# Substitutions in a minibinder against a bacterial cupin domain protein

The target is a bacterial cupin domain protein: MKNLYTPPRPEPIDEFIEVLAGSGRTRVERIISRGQASPEGFWYDQDEHEFVAVLQGAARLRLQAPDEEVVLGPGDHLTIHAHRRHRVEWTSPDEPTIWLAVFYADASD

The starting minibinder is: GRKMSLEEKLKEFKLPEKNYYGALIRILLSFYFRYESEEGLDEKFRKELDKFKNISEKDKDELVEVFKEEFKEHLEEEKKKNQ

A model of the two together, with the target as the first chain:
Amino acid sequence: MKNLYTPPRPEPIDEFIEVLAGSGRTRVERIISRGQASPEGFWYDQDEHEFVAVLQGAARLRLQAPDEEVVLGPGDHLTIHAHRRHRVEWTSPDEPTIWLAVFYADASD
Amino acid sequence: GRKMSLEEKLKEFKLPEKNYYGALIRILLSFYFRYESEEGLDEKFRKELDKFKNISEKDKDELVEVFKEEFKEHLEEEKKKNQ
Repeated sequence: MKNLYTPPRPEPIDEFIEVLAGSGRTRVERIISRGQASPEGFWYDQDEHEFVAVLQGAARLRLQAPDEEVVLGPGDHLTIHAHRRHRVEWTSPDEPTIWLAVFYADASD
Repeated sequence: GRKMSLEEKLKEFKLPEKNYYGALIRILLSFYFRYESEEGLDEKFRKELDKFKNISEKDKDELVEVFKEEFKEHLEEEKKKNQ
């Protein structure tokens, strides 16, 4: 049994991304951020849908179409549908932010 | 180890900011699950790299090659799951 709140050893200094499970066009990731944000001017534009939750810490996302800022604390979640442009504007530098993300595609794909 | 992790390979590039590595890894992971063949991936990955500021054209060329090799290994692993 593993625990999402237990960091990897040795504990990474950089943003950590781990695939926990996946099959076909579905995957589950744990992400641990420590103050990282998306590179300046960089926006994700994904073919897959993304359900994302913050389990610990704090983050701020920026989405387009419509323009939207979303502040996330522990237990907060949203689904970012395919091709909705988004970026991470901020993650707390004062504590680890633990994300759980599920990426999936439409069944007809 | 003998085989470098993706993170280790990416860190050999002196990218402008540490947050570039996480973004690059997420892009490659999305490609793993989105595509089933190498057809046209060079161009698609290059388009993603062009979204980053201040990566030299030489580094972009080399990054494409790293991602191609990682993707090829991913395809081989997927074939093993079907055996």

All structures and effects on binding described here are computed, not measured.

## The target's P39 and F42 loop and its surroundings

Trial 1 introduces K51N, and the predicted interaction persists essentially unaltered. Binder K51, in helix 3, rests against target F42. Asparagine keeps that contact and adds a hydrogen bond to the backbone of target W43, with no evident benefit. The starting design remains the running best, which changes only when a variant improves on it.

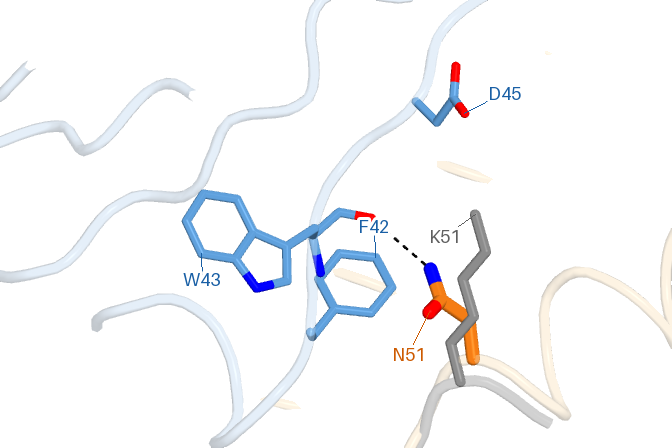
K51N beside target F42, W43 and D45, with the old side chain gray, the new one orange and target residues blue. The close-ups each come from a single predicted structure, whose polar contacts are dashed; some don't hold up in repeat predictions, and the text doesn't count them.

In trial 2, adding N19Y, A23F and R34N to the binder should make binding much weaker. Originally, binder N19 hydrogen-bonds to the backbone of target A37, binder A23 lies against target P39 and F42, and binder R34 forms salt bridges with target D47 and E48. The variant cannot be placed reliably. Crowding by the new rings and loss of charge pairing are both plausible causes.

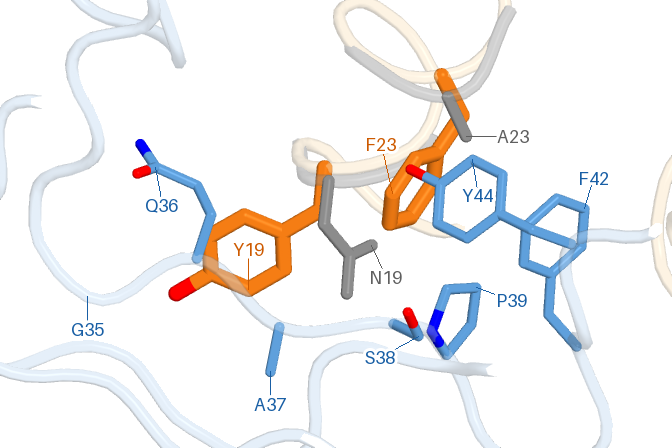
N19Y and A23F beside target A37, P39, F42 and Y44.

## Helix 2 across the target's strands and loops

In trial 3, the R26L variant's affinity is estimated to be far lower than that of the running best. Binder R26 lies against target I17 and Y44 and forms a salt bridge with target E50. Leucine yields no dependable bound arrangement. It offers nonpolar surface but neither reach nor charge, which suggests that this site needs more than a hydrophobic side chain.

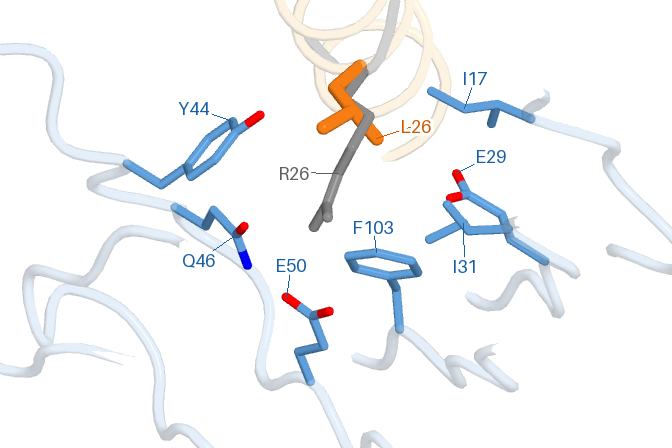
R26L laid onto the earlier design's pose, near target I17, E29, Y44 and E50.

Once Y20R, L29V and F52D are introduced in trial 4, the modelled interaction weakens sharply. Binder Y20 and F52 normally cover target P39, with the latter also meeting target F42, while binder L29 touches target V19. The variant's placement is uncertain. Charged groups are probably poor replacements for aromatic rings on this nonpolar patch, although the shorter valine may contribute too.

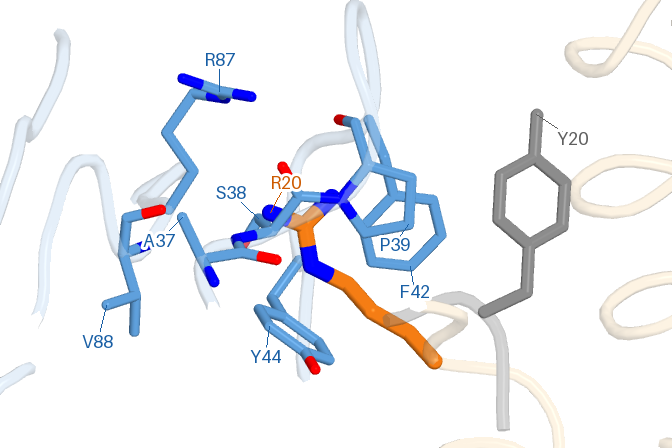
Y20R laid onto the earlier design's pose, near target P39, F42 and R87.

Trial 5 adds K11Y, L29R and R34H, which should make binding weaker. Binder K11 pairs with target D14, binder R34 with target D47 and E48, and binder L29 contacts target V19. The variant has no trustworthy pose to inspect, but giving up salt bridges and bringing a charge toward a valine could each be costly.

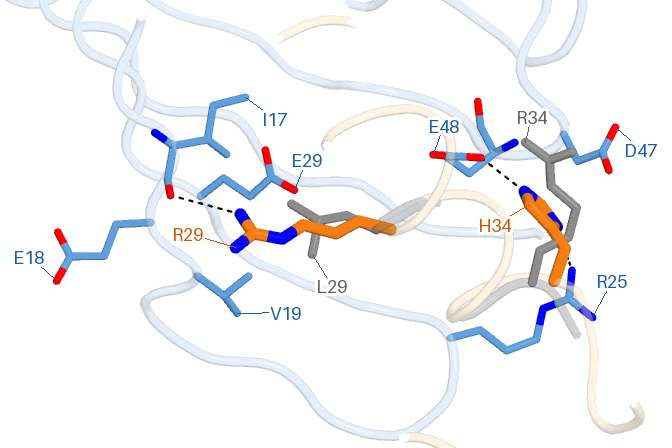
L29R and R34H beside target V19, R25, D47 and E48.

In trial 6, the L29I variant's affinity is estimated to be higher than that of the running best. Leucine touches only target V19, whereas isoleucine also reaches target I17 and R27. The two side chains are the same size, so the gain probably comes from shape: branching nearer the backbone seems to fit these strands better. L29I is carried forward.

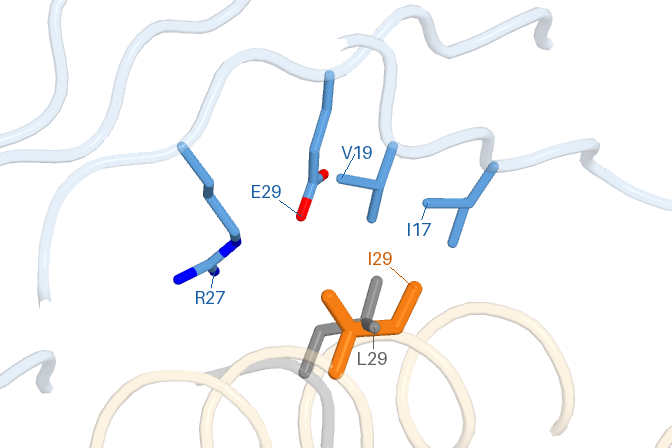
L29I beside target I17, V19, R27 and E29.

Once E17K is introduced in trial 7, the predicted interaction weakens. Binder E17 sits near the similarly charged target E40, so a reversal might look helpful, yet lysine finds no lasting partner. The contacts do not explain the loss.

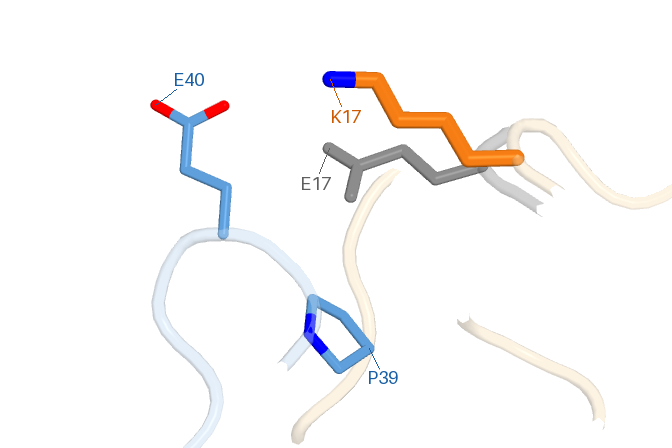
E17K beside target P39 and E40.

In trial 8, adding R34K should make binding much weaker. Binder R34 forms salt bridges with target D47 and E48, despite the positive target R25 nearby. With lysine, the binder cannot be positioned with confidence. Keeping the charge is evidently insufficient in this design, but the structural reason is unclear.

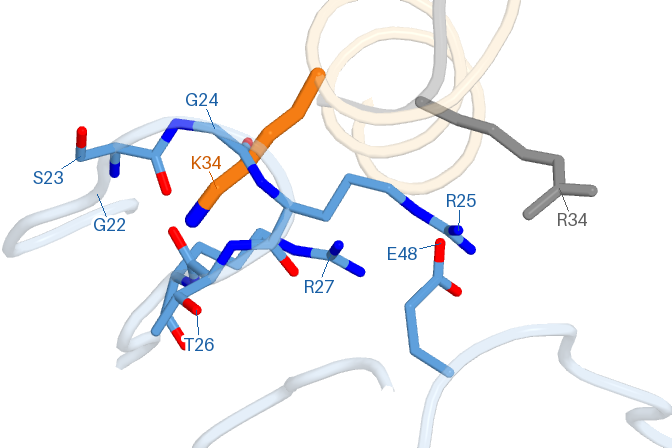
R34K laid onto the earlier design's pose, near target R25, R27 and E48.

In trial 9, the A23P variant's estimated affinity exceeds that of the running best. Alanine at this stage touches only target P39, while proline meets both target P39 and F42. Its compact ring may add useful nonpolar surface. Elsewhere, binder Y21 reaches target D14, and binder R26 gains a salt bridge with target E29 while nearing the positive target R27.

Binder N19 stops packing against target A37, and the like-charge encounters of binder E7 and E17 with target D14 and E40 disappear. The benefit may therefore come partly from a resettling of the interface. A23P is kept.

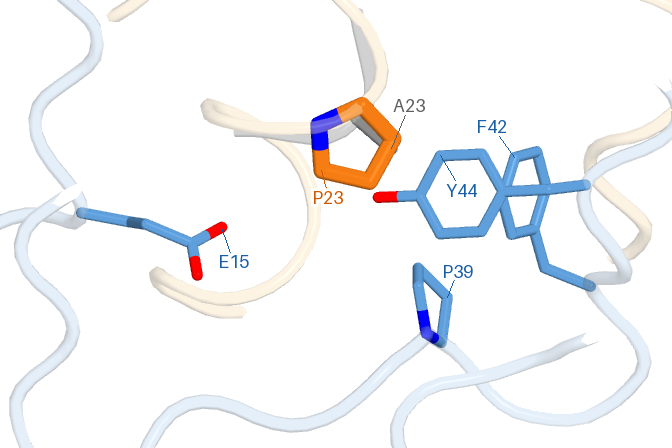
A23P beside target E15, P39, F42 and Y44.

## The rim at target E40 and D14, and the nearby strands

Once N54V is introduced in trial 10, the computed interaction weakens. Binder N54, in a loop, only grazes target E40, and valine makes no persistent contact. So small a contact explains little, though asparagine may suit the loop's shape or exposure better.

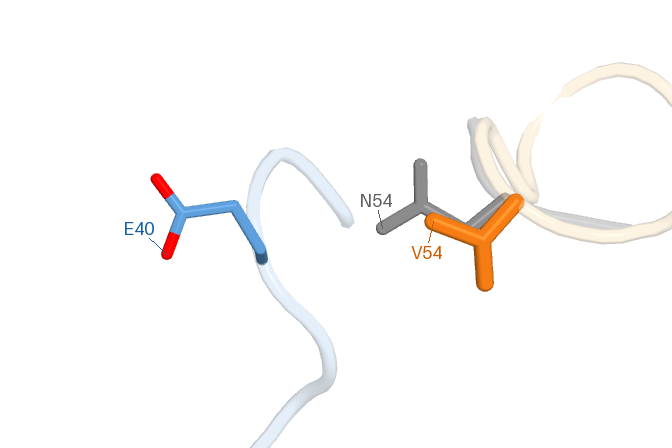
N54V beside target E40.

Trial 11 adds P16D, E17P and I25V, which should make binding tighter. Binder position 16 stays clear of the target, the new P17 brushes target D14, and binder V25 keeps isoleucine's contact with target I17. Binder N19 again packs against target A37, while binder K11 loses its salt bridge with target D14. Aspartate just before helix 2 and proline at its start could stabilize the helix end, but no substitution is tested alone. All three are carried forward.

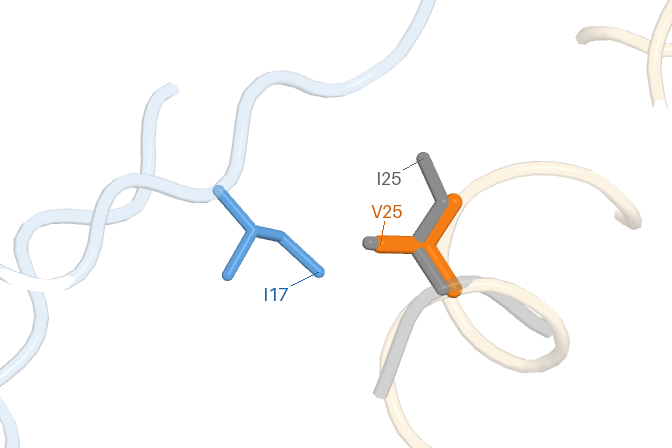
I25V beside target I17.

Trial 12 repeats N54V, and the variant's affinity is estimated to be lower than that of the new running best. Again the glancing contact with target E40 goes and nothing replaces it. The same result in two backgrounds supports a local preference for asparagine over valine.

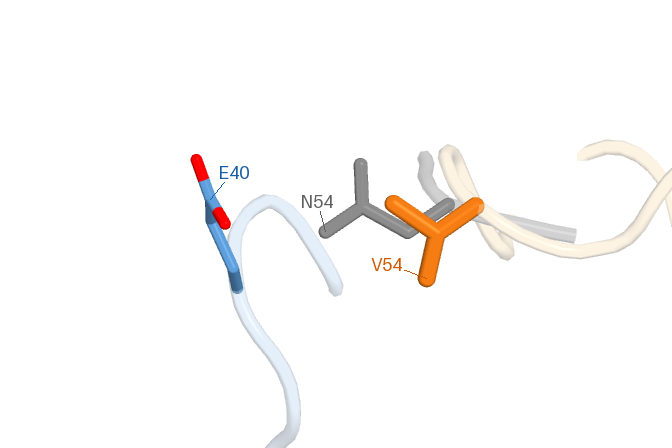
N54V with target E40.

Once E7K, V25K and F33Y are introduced in trial 13, the predicted interaction stays about the same. Binder position 7, previously without a stable contact, now forms a salt bridge with target D14. Binder K25 still lies against target I17, and binder Y33 keeps phenylalanine's contacts with target V19, G22 and R27. A new salt bridge thus guarantees no net gain, although opposing effects could be cancelling. None of the three is kept.

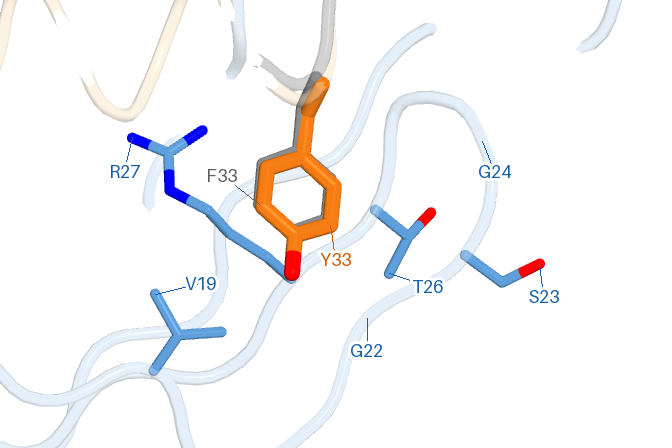
F33Y beside target V19, G22, T26 and R27.

In trial 14, adding E7S, F13L and V25K should make binding tighter. Binder S7 gains a hydrogen bond to target D14, position 13 remains out of contact, and binder K25 takes over valine's contact with target I17, presumably through its hydrocarbon stem. Binder K18 gains a backbone-to-backbone hydrogen bond with target A37, and binder R26 now meets target Y44 and hydrogen-bonds to target Q46.

These gains may outweigh the lost packing of binder N19 against target A37 and binder I29 against target V19. The credit belongs to the set, and all three substitutions enter the running best.

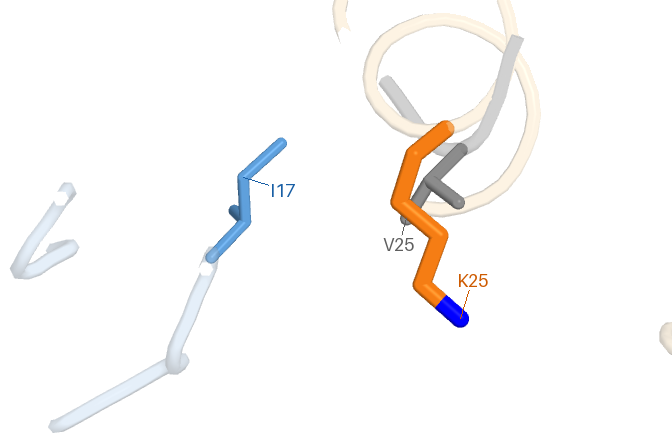
V25K beside target I17.

## Along the target loop from G35 to D47

In trial 15, the N19S variant's affinity is estimated to be close to that of the running best. Serine keeps the contact with target P39 but drops asparagine's hydrogen bond to the target A37 backbone, and binder K18 leaves target G35 and Q36. Those contacts appear dispensable here. With no improvement, the binder keeps N19.

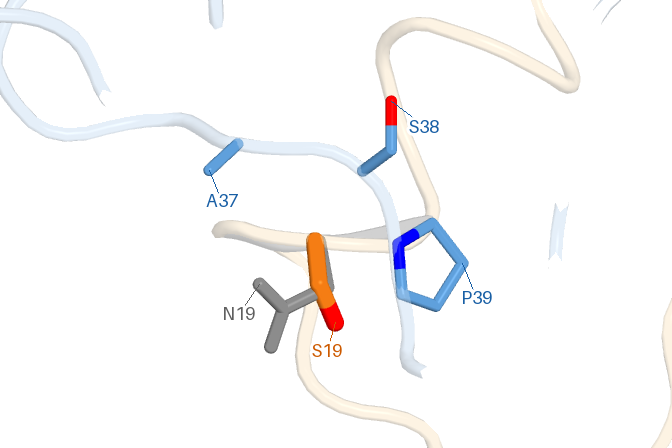
N19S beside target A37, S38 and P39.

Once F52L, N54D and L75Q are introduced in trial 16, the modelled interaction weakens greatly. Binder F52 spans target P39 and F42, but leucine reaches only the latter. Binder D54 loses asparagine's light touch on target E40, which could repel it. Binder position 75, in helix 4, contacts the target in neither form, though glutamine might disturb the fold. Reduced coverage of the nonpolar patch is a plausible cause, but it is not isolated.

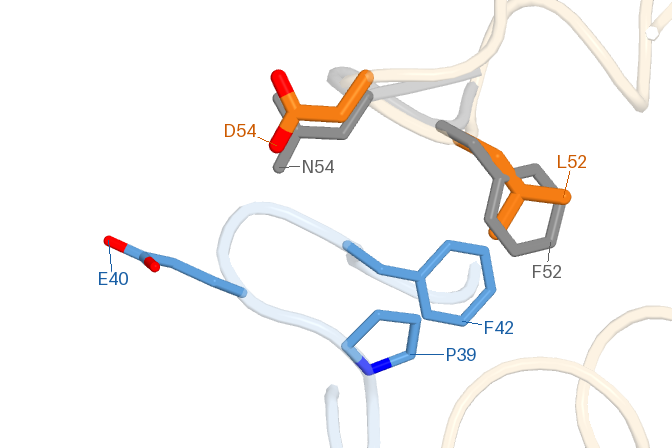
F52L and N54D beside target P39, E40 and F42.

Trial 17 adds S7K, N19S and G22S, which should make binding weaker. Binder K7 exchanges a hydrogen bond for a salt bridge with target D14, and binder S19 loses the bond to target A37. Binder G22 only skims target E15, I17 and Y44, whereas serine hydrogen-bonds to that glutamate. Helix 2 contacts also shift: binder Y21 leaves target D14, and binder I29 trades target I17 for V19. Since N19S alone is about neutral, suspicion falls on the other two or on the combination.

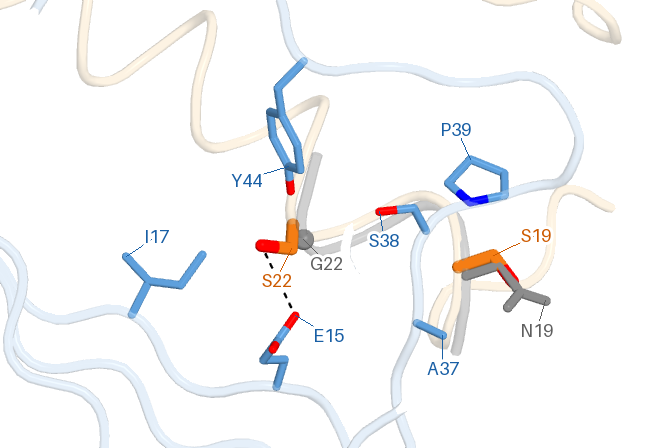
N19S and G22S beside target E15, I17, A37, P39 and Y44.

In trial 18, the R34A variant's estimated affinity is close to that of the running best. Binder R34 by now pairs only with target D47, and alanine gives up that contact. The hydrogen bonds from binder K18 to target A37 and binder R26 to target Q46 also go. This tolerance contrasts with R34K in trial 8, perhaps because the interface has come to rely less on this position. R34 stays.

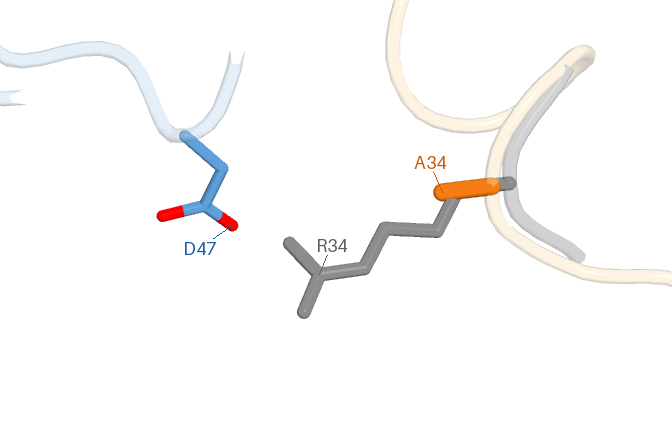
R34A beside target D47.

Once Y20I, P23Y and K51E are introduced in trial 19, the predicted interaction weakens severely. Binder I20 still touches target P39. Binder Y23 keeps proline's contacts with target F42 and Y44, adding target P39 and a hydrogen bond to the target W43 backbone. Binder E51 loses lysine's hold on target F42 and the D45 backbone, and binder K18 parts from target G35 and A37. The bulky tyrosine may displace helix 2, and glutamate may suit this acidic loop poorly, but their effects cannot be separated.

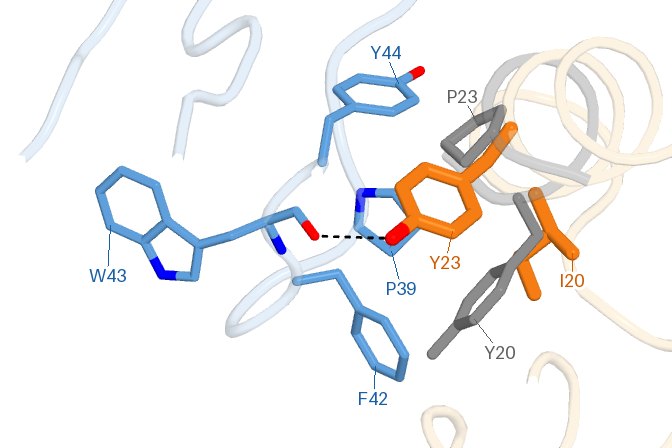
P23Y and Y20I beside target P39, F42, W43 and Y44.

## The interface as a whole

The overall best design comes from trial 14 and is predicted to bind far better than the start, with a confidently modelled interface. It carries E7S, F13L, P16D, E17P, A23P, I25K (by way of valine) and L29I.

Its sequence is: GRKMSLSEKLKELKLDPKNYYGPLKRILISFYFRYESEEGLDEKFRKELDKFKNISEKDKDELVEVFKEEFKEHLEEEKKKNQ

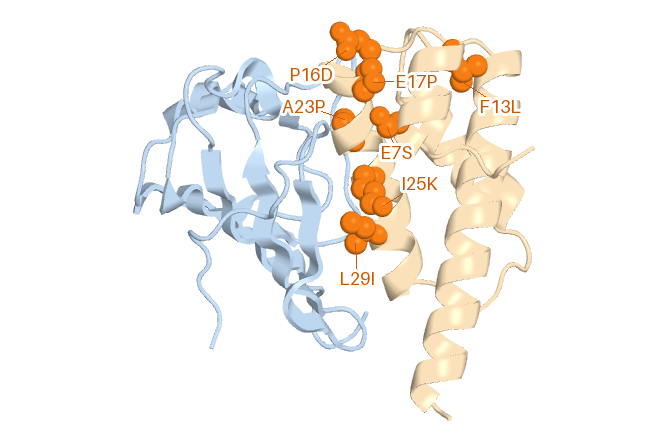
The final complex, with the target pale blue, the binder pale orange and side chains that differ from the start as orange spheres.

The predictions favor a binder whose helix 2 combines charge pairing with close nonpolar fit. Binder position 26 calls for arginine, which reaches target E29 and E50 while lying against target Y44 and F103. Isoleucine at binder position 29 suits the strands, and compact proline at 23 suits the surface around target F42; each improves predicted binding on its own. Aromatic rings at binder positions 20 and 52 cover the patch formed by target P39 and F42, and another at 33 covers the strands, though the evidence for these comes only from combined substitutions.

Binder positions 19, 25 and 51 appear more forgiving, and position 34 tolerates alanine in the final design despite the earlier predicted penalty for lysine. On the binder, the predictions argue against leucine at 26, lysine at 17 and valine at 54. More tentatively, they disfavor large rings at 23, charged residues at 20, 29 or 52, and glutamate at 51. They do not reliably reward an extra hydrogen bond or salt bridge at the rim, so the central arginine and the packing around it take priority.